# Minibinder changes against ComR

The target is the HTH-type transcriptional repressor ComR from Planctomycetales.

Target sequence: MTRGRPREFDEKKALEAALEVFWRKGYEGASCDELLSAMGLNAGSMYAAFGDKQALYDKAFELYCETVFSKGAAALDGPGTPLENVKAMIQGISDHMSSPECKGCFVGNTLIEFGAENKEIAEMARRVMKHFQTALEQKLKAAQESGELSENVAPTEMALFLVNMAQGLNVMARANAGKEAIQSITQTALAML

Starting binder: SSVSSLSASEVKFLMEEGEKVQKILKKLKKKAKSSEEREEISKLDFKVFFFLDYLEERLAKLQ

The predicted pose of the binder on its target:
């Protein structure tokens, strides 16, 4: 029989299914019935494994950061030069935001939904963005030290600008601004490097 | 959990150890030879980030 539970299930796969619903619909837009259906669970099993809806969201947020956001961030450590890797990361974000199946950036979406209301998860999302911003700044400094990036560029300020531009692209993608607009914004940002 | 029962000094010690792990991961990123290795190291970097963030919150509540 199950190990003290009414029914055995794969918690990771269930959490992945919840993430997909939250990523597409946000916290408020994701009904409990939709979440339970996507996860393949009844309410009792979901609450026993993950807690309430907010606790489930918080776990889905961490899963996103560890499995999706981390892959985008890994581009900064690619095989190119520091500047080539920064540009590749920016182009990768632009390609993602231009895709017809784009769900946006779940970190950015969390900031937009919770920034004024749920201080804990919004604060976590801000710290995740700062962690990424710091890694980006370090690559820009390396590019500058190697002579690839002009000494006229301020790495700290440019990293902040690029993170802001990426979140602006997230807003534009969710607003159906279209591929051409997103790519034009991206090329403007790349021209500053 | 066992982390929730720790003293402030024990939490601070774990934070210091987690920071050492972050430095090791930074070195491993430079030595990675495949995209698969880079993605796995990046995943570990975010896991350590969340652990340290939890410890920081725990420490603040122990004040």
């Amino acid at each position: 029989m199950t190990r003290g539970r009414p029914r055995e299930f794969d918690e990771k796969k269930a959490l992945e299914a919840a993430l997909e619903v939250f990523w597409r619909k946000g916290y408020e837009g994701a009904s409990c019935d939709e979440l339970l259906s996507a996860m393949g669970l009844n309410a009792g099993s979901m609450y026993a494994a993950f807690g309430d809806k907010q606790a489930l969201y918080d776990k889905a947020f961490e899963l996103y950061c560890e499995t999706v956001f981390s892959k985008g961030a890994a581009a900064l450590d690619g095989p190119g030069t520091p500047l080539e890797n920064v540009k590749a990361m920016i182009q990768g974000i632009s390609d993602h935001m231009s895709s017809p199946e784009c769900k946006g950036c779940f970190v950015g979406n969390t900031l937009i939904e919770f920034g004024a209301e749920n201080k804990e998860i919004a604060e976590m999302a801000r710290r995740v963005m700062k962690h990424f911003q710091t890694a980006l700044e370090q690559k820009l400094k390396a590019a500058q030290e190697s002579g690839e990036l002009s000494e006229n560029v301020a790495p700290t300020e440019m990293a902040l600008f690029l993170v802001n531009m990426a979140q602006g692209l997230n807003v534009m993608a969710r607003a159906n601004a279209g591929k051409e607009a997103i790519q034009s914004i991206t090329q403007t940002a790349l021209a500053m490097l | 959990s066992s982390v929730s029962s720790l003293s402030a000094s024990e939490v601070k010690f774990l934070m210091e150890e987690g920071e050492k792990v972050q430095k090791i991961l930074k070195k491993l990123k430079k030595k990675a030879k495949s995209s698969e290795e880079r993605e796995e190291i990046s995943k570990l970097d975010f896991k350590v980030f969340f652990f340290l963030d939890y410890l920081e919150e725990r420490l603040a509540k122990l004040q």

All structures and outcomes described here are computed predictions, not experimental measurements.

## The middle of helix 2 and its surroundings

Design 1 makes F49N in the starting binder, our current lead. Phe49, on helix 2, rests against the target's Arg127, Val128 and His131. Predicted binding trails the lead by far, and no reliable pose emerges. A small polar amide probably cannot replace the ring's hydrophobic packing.

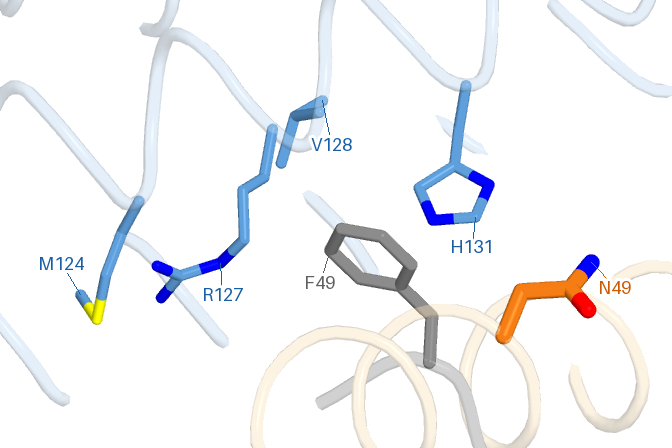
F49N beside target Arg127, Val128 and His131, with the old side chain gray, the new one orange and target residues blue. These views use one predicted model apiece and draw its polar contacts as dashes; the text goes by what most predictions agree on, which may be fewer bonds.

Design 2 combines R38N, D45E and F46Q. Arg38 touches target Asp77 and Gly78, Asp45 hydrogen-bonds to His131, and Phe46 lies against Cys65, Glu66, Phe69, Ser70, Ala73 and His131. Modelled binding deteriorates sharply, leaving no dependable pose. Losing Phe46's broad nonpolar surface is a plausible cause, though not an isolated one.

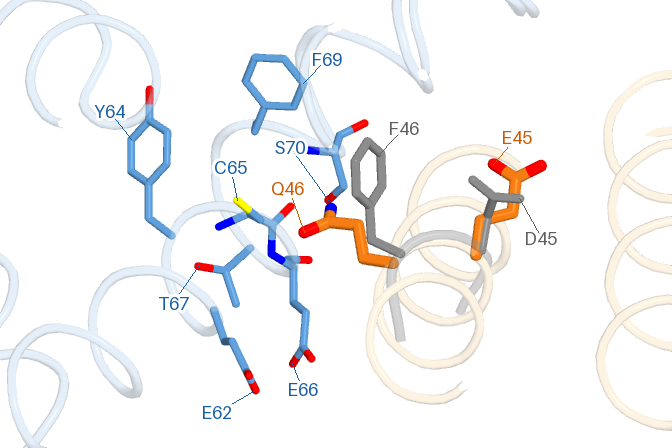
F46Q and D45E laid onto the earlier pose, with target Cys65, Glu66, Phe69 and Ser70.

Design 3 tries K29R, R38H and K43L. Lys29, on helix 1, touches target Asp77; Arg38 meets Asp77 and Gly78; Lys43 lies against Glu66, near the target's Lys12. The changes render the binder less sticky in the prediction. Arg29 forms a salt bridge with Asp77 and His38 bonds to its backbone, but Leu43 only grazes Glu66 and Ser70, and binder Phe46 loses Ala73. The new polar contacts apparently do not offset the losses.

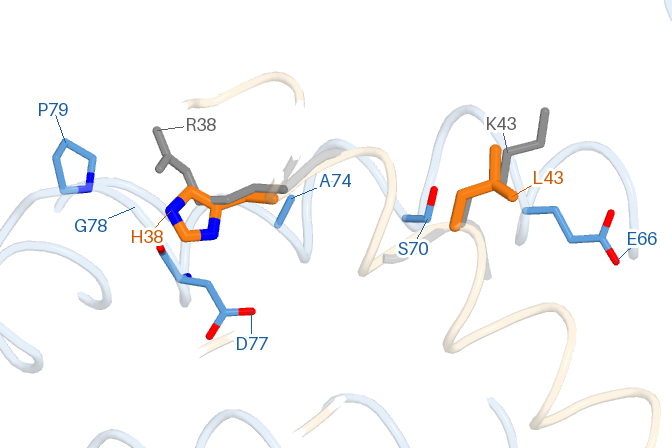
R38H and K43L with target Glu66, Ser70, Asp77 and Gly78.

Design 4 makes K29M, S42A and F49M. Besides the contacts of Lys29 and Phe49, this affects Ser42, which touches target Ala74 and hydrogen-bonds to the Ser70 backbone. The computed verdict is detrimental. Met29 keeps Asp77, but Ala42 loses the hydrogen bond and Ala74, Met49 loses Arg127, and binder Phe46 leaves Glu66 and Ala73. Looser packing may outweigh a new salt bridge from binder Glu56 to Arg127.

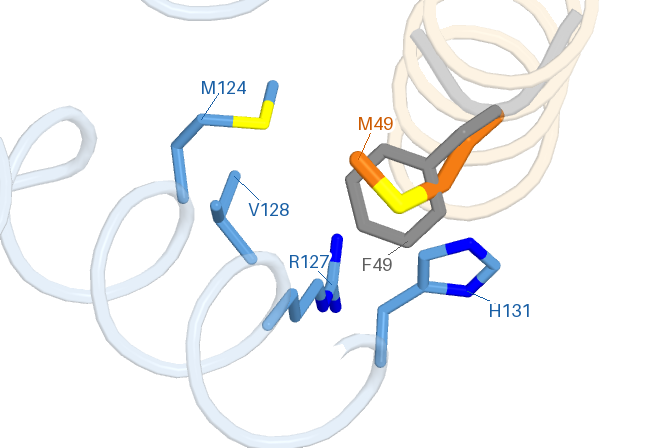
F49M with target Arg127, Val128 and His131.

Design 5 brings F46Y, K47L and F50Y. Next to Phe46, Lys47 forms a salt bridge with target Glu66, while Phe50 covers Phe61, Glu62, Cys65, Glu66, Met124 and Val128. Predicted binding strength seems far lower than the lead's, with no trustworthy pose. Buried hydroxyls, the missing salt bridge, or both could be responsible.

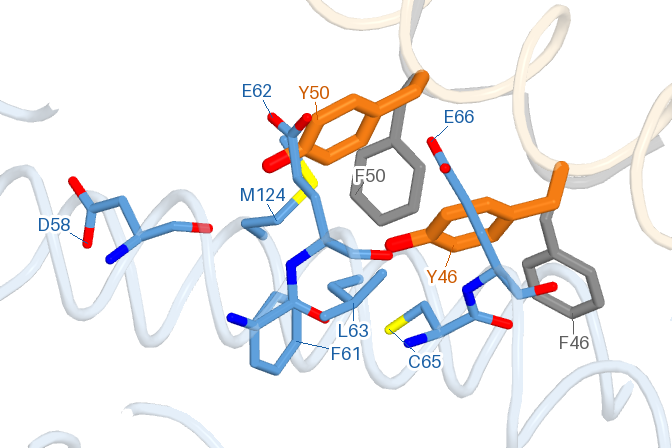
F46Y and F50Y laid onto the earlier pose, with target Phe61, Glu62, Cys65, Glu66 and Met124.

## Polar edges of the interface

Design 6 makes E39Q, where Glu39 leans on target Lys71. Predicted binding resembles the lead's. Gln39 keeps the contact, suggesting the charge matters little. The starting binder remains the lead.

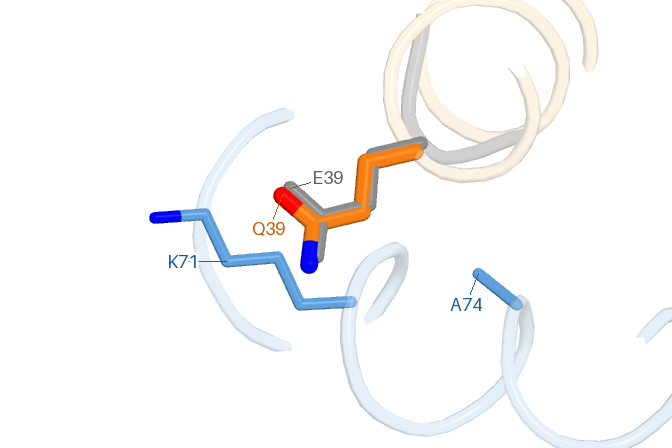
E39Q with target Lys71 and Ala74.

Design 7 tests K43R at the lysine between target Glu66 and Lys12. Modelled binding remains comparable, so Lys43 stays. Arg43 still touches Glu66 and is no longer close to Lys12, a relief that seems unimportant.

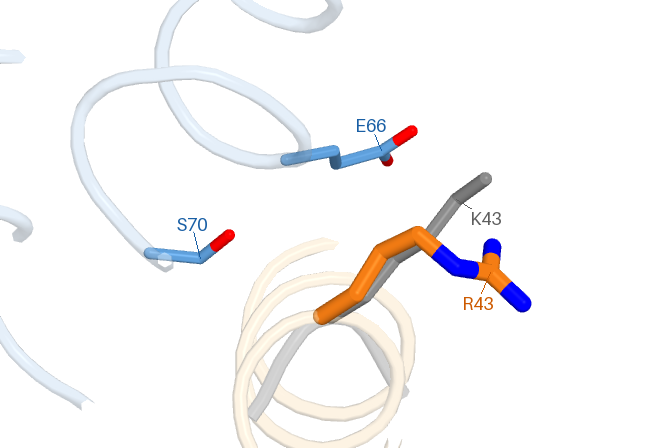
K43R with target Glu66 and Ser70.

Design 8 makes Y54R on helix 2, where Tyr54 has no consistent target contact. The change renders the binder stickier in the model and becomes part of the current lead. Arg54 forms a salt bridge with target Glu62, probably helping by adding a charge pair without sacrificing existing packing.

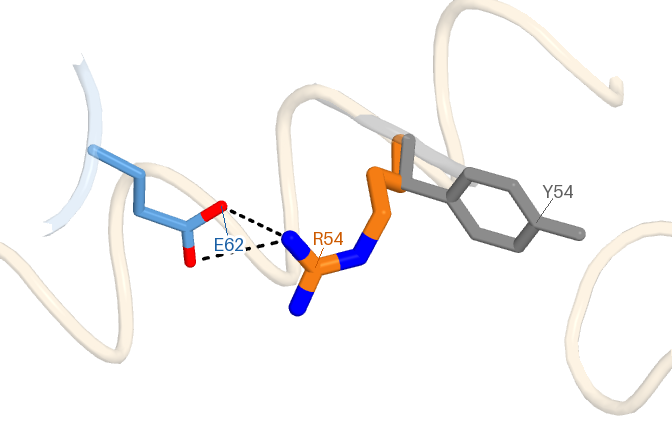
Y54R with target Glu62.

## The face toward Met124 and Arg127

Design 9 combines F46A, F50Y and E57P. The phenylalanines pack between the target helices bearing Cys65 and Val128, and Glu57 sits near the like-charged target Glu120. The predicted verdict is strongly detrimental, with no reliable pose. Alanine removes bulk, tyrosine adds polarity and proline can disrupt a helix; any could contribute.

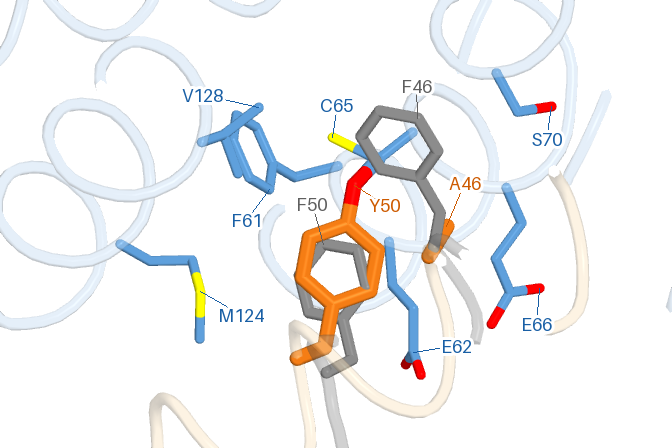
F50Y and F46A with target Phe61, Cys65, Glu66, Met124 and Val128.

Design 10 makes S35K, F49L and D53I. Ser35 has no lasting target contact, Phe49 meets Arg127, Val128 and His131, and Asp53 touches Met124 and pairs with Arg127. Predicted binding strength seems higher, and all three changes enter the current lead. Lys35 stays clear of the target, Leu49 keeps Val128 and His131, and Ile53 packs against Met124 and Arg127. Binder Glu56 takes over the Arg127 salt bridge, while Phe50 loses Glu66. Isoleucine plausibly suits Met124 better than aspartate does, though the credit cannot be divided.

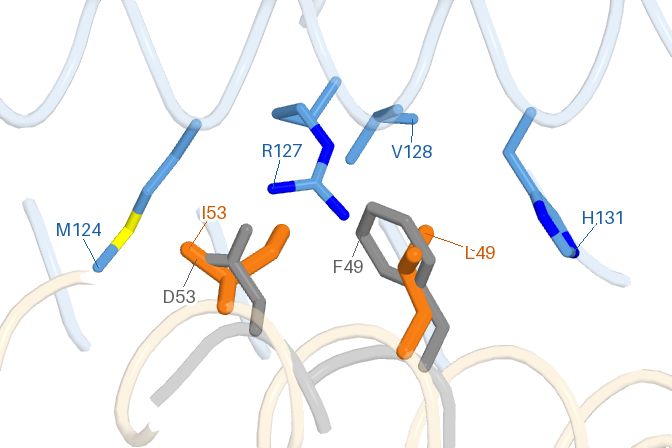
F49L and D53I with target Met124, Arg127, Val128 and His131.

## Helix 1 and the region around His131

Design 11 tries Q22R on helix 1, where Gln22 brushes target His131. Predicted binding trails the lead. Arg22 also only brushes it, but binder Asp45 and Phe46 lose their His131 contacts and Leu49 loses Val128. Ile53 gains Val128 and Glu57 gains Arg127, suggesting an unfavorable shift in how helix 2 sits.

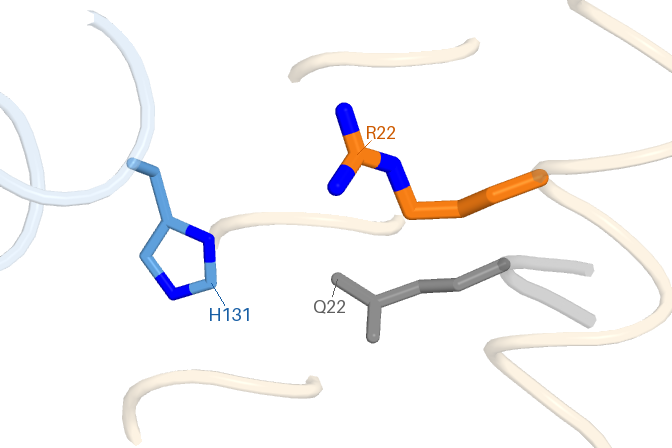
Q22R with target His131.

Design 12 joins K26N, R38N and D45Y. Lys26 grazes target Gln138, Arg38 touches Asp77 and Gly78, and Asp45 bonds to His131. Modelled binding deteriorates greatly. Asn26 loses touch, and Asn38 bonds to the Asp77 backbone but leaves Gly78. Tyr45 packs on His131 without the hydrogen bond, and binder Leu49 loses Val128 and His131. The bulky tyrosine may be displacing its neighbor.

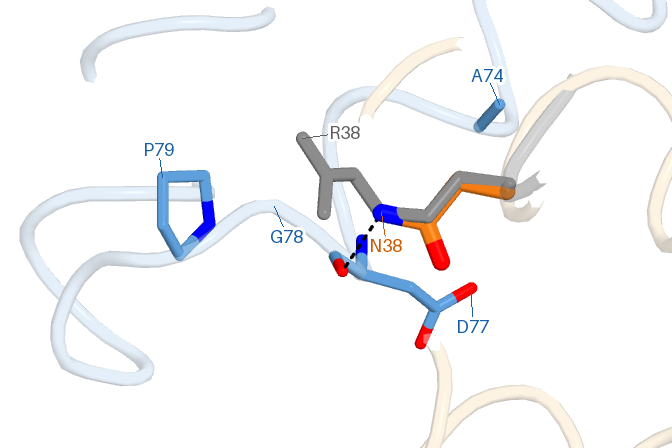
R38N with target Ala74, Asp77, Gly78 and Pro79.

Design 13 makes E16K at a helix 1 position with no regular target contact. The binder is predicted to be no more or less sticky, and the lead stands. Lys16 also makes no contact, which likely explains the indifference.

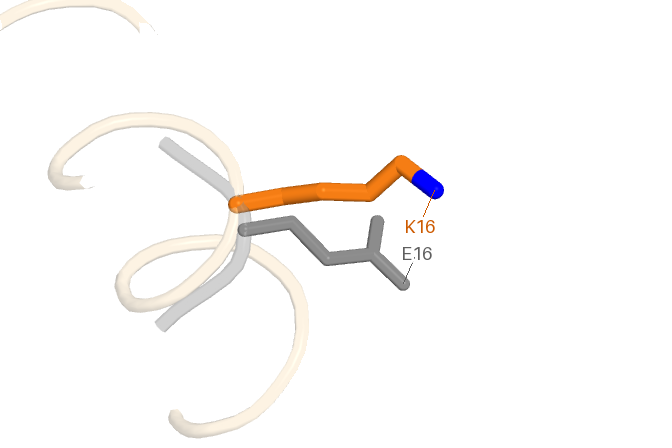
E16K, with no target residue near enough to draw.

Design 14 combines K26T, E39F and L49F. Lys26 skims target Gln138, Glu39 touches Lys71, and Leu49 meets Val128 and His131. The computed verdict is detrimental. Thr26 loses contact, while Phe39 adds Thr67 and Phe49 regains Arg127. These contacts do not readily explain the decline.

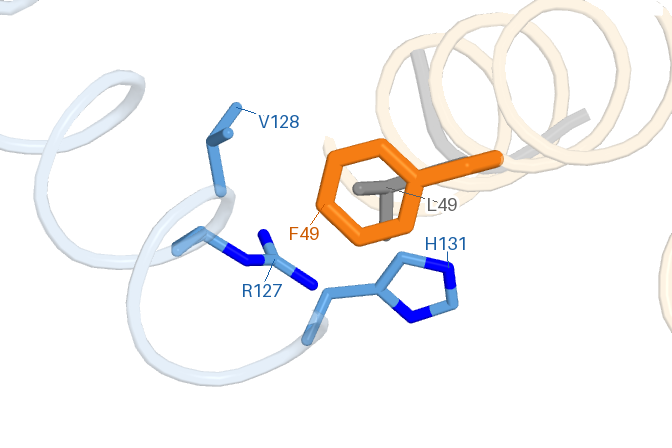
L49F with target Arg127, Val128 and His131.

## The hydrophobic center and its flanks

Design 15 makes E39V, F50Q and E56K. Glu39 touches target Lys71, Phe50 covers Phe61, Glu62, Cys65, Met124 and Val128, and Glu56 pairs with Arg127. Predicted binding strength seems much lower. Val39 keeps Lys71; Gln50 hydrogen-bonds to Glu66 but loses Phe61 and Val128; Lys56 puts positive charge beside Arg127. Binder Phe46 loses Glu66, and Lys47 loses its salt bridge there. Both repulsion and a more polar center probably hurt.

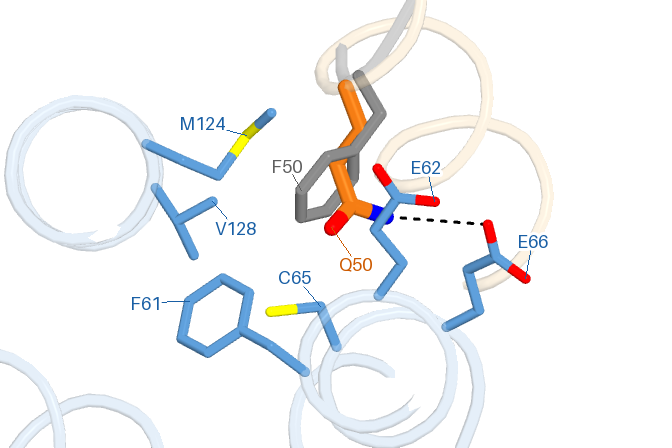
F50Q with target Phe61, Glu62, Cys65, Glu66, Met124 and Val128.

Design 16 tries R38S, E39A and F46E, replacing residues that touch the target's Asp77 loop, Lys71 and the patch around Phe69, respectively. Predicted binding falls far behind the lead's, and no credible pose results. Burying a carboxylate near target Glu66 is a likely problem, although the shortened side chains may contribute.

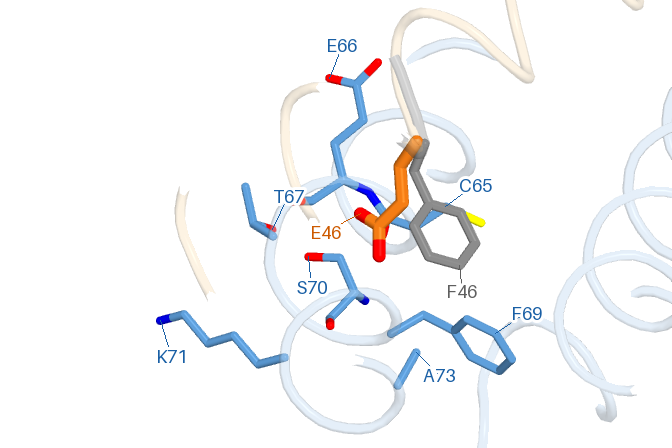
F46E laid onto the earlier pose, with target Cys65, Glu66, Phe69, Ser70 and Ala73.

Design 17 makes K29M, F50L and I53V. Lys29 touches target Asp77, Phe50 spans the surface from Phe61 to Val128, and Ile53 meets Met124 and Arg127. Modelled binding improves, making this the current lead. Met29 and Val53 retain their partners, Leu50 keeps only Glu62 and Met124, and Phe46 loses Glu66. Farther along the binder, Arg54 gains Met124, Glu57 packs against Glu120, and Lys61 forms a salt bridge with Glu120. Smaller hydrophobic side chains may let this end of helix 2 settle closer, though no change is isolated.

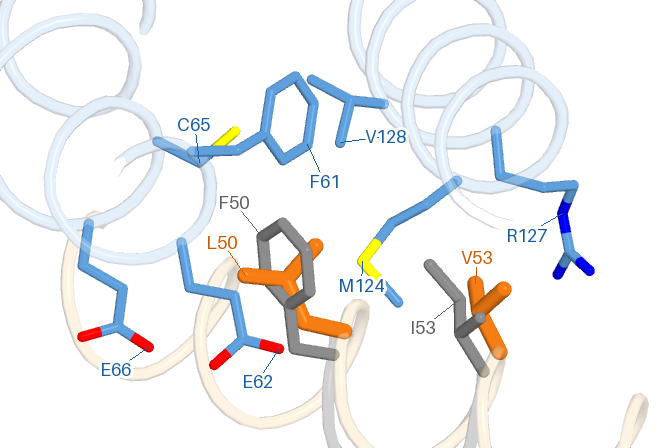
F50L and I53V with target Glu62, Met124, Arg127 and Val128.

Design 18 tests F46M, where Phe46 now touches target Phe69, Ser70, Ala73, Val128 and His131. The model finds the binder no more or less sticky, so Phe46 stays. Met46 contacts Cys65, Glu66, Phe69 and Val128, and binder Leu50 gains Glu66. A flexible nonpolar side chain can apparently substitute for the ring.

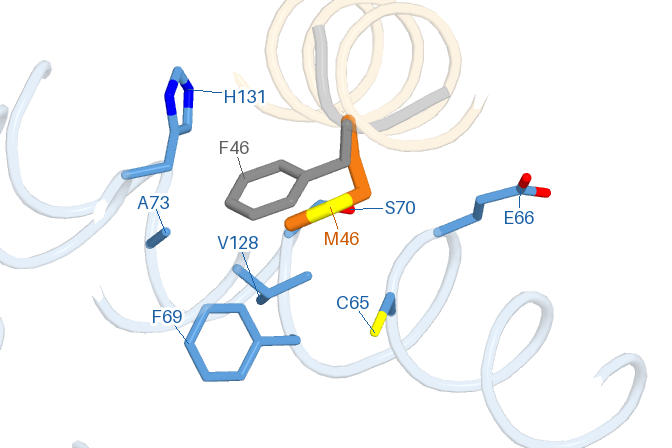
F46M with target Cys65, Glu66, Phe69, Val128 and His131.

## What ComR wants from a binder

Design 17 is the best overall. It carries K29M, S35K, F49L, F50L, D53V and Y54R, has a confidently modelled interface, and is predicted to bind far better than the start.

Final binder: SSVSSLSASEVKFLMEEGEKVQKILKKLMKKAKSKEEREEISKLDFKVLLFLVRLEERLAKLQ

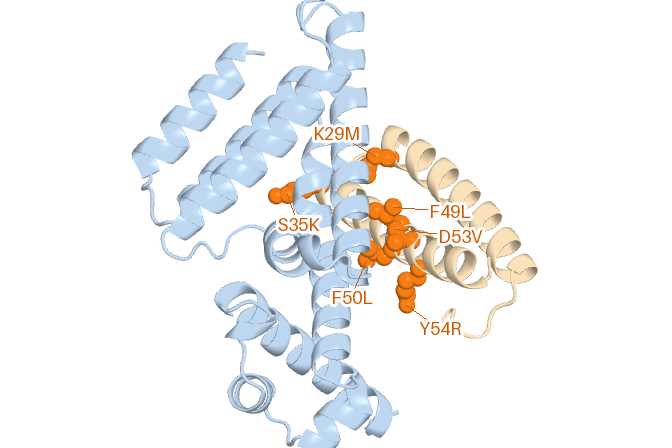
The final complex, with the target pale blue, the binder pale orange and side chains that differ from the start as orange spheres.

The predictions favor a hydrophobic stripe along binder helix 2: phenylalanine or methionine at 46 against target Phe69 and Val128, leucine at 49 against Val128 and His131, and leucine at 50 and valine at 53 against Met124. Larger is not necessarily better at these last positions.

Around that stripe, they favor complementary charges: binder Lys47 with target Glu66, Arg54 with Glu62, Glu56 with Arg127, and Lys61 with Glu120. The best design also retains hydrogen bonds from Ser42 to the target's Ser70 backbone and from Asp45 to His131, along with Arg38 against the Asp77 loop. Binder positions 16, 39 and 43 tolerate the polar substitutions tested alone.

The predictions disfavor asparagine at 49 and arginine at 22. On the weaker evidence of combined changes, they also argue against polar residues or tyrosine at 46 and 50, alanine at 46, extra bulk at 45, positive charge at 56 and proline within helix 2.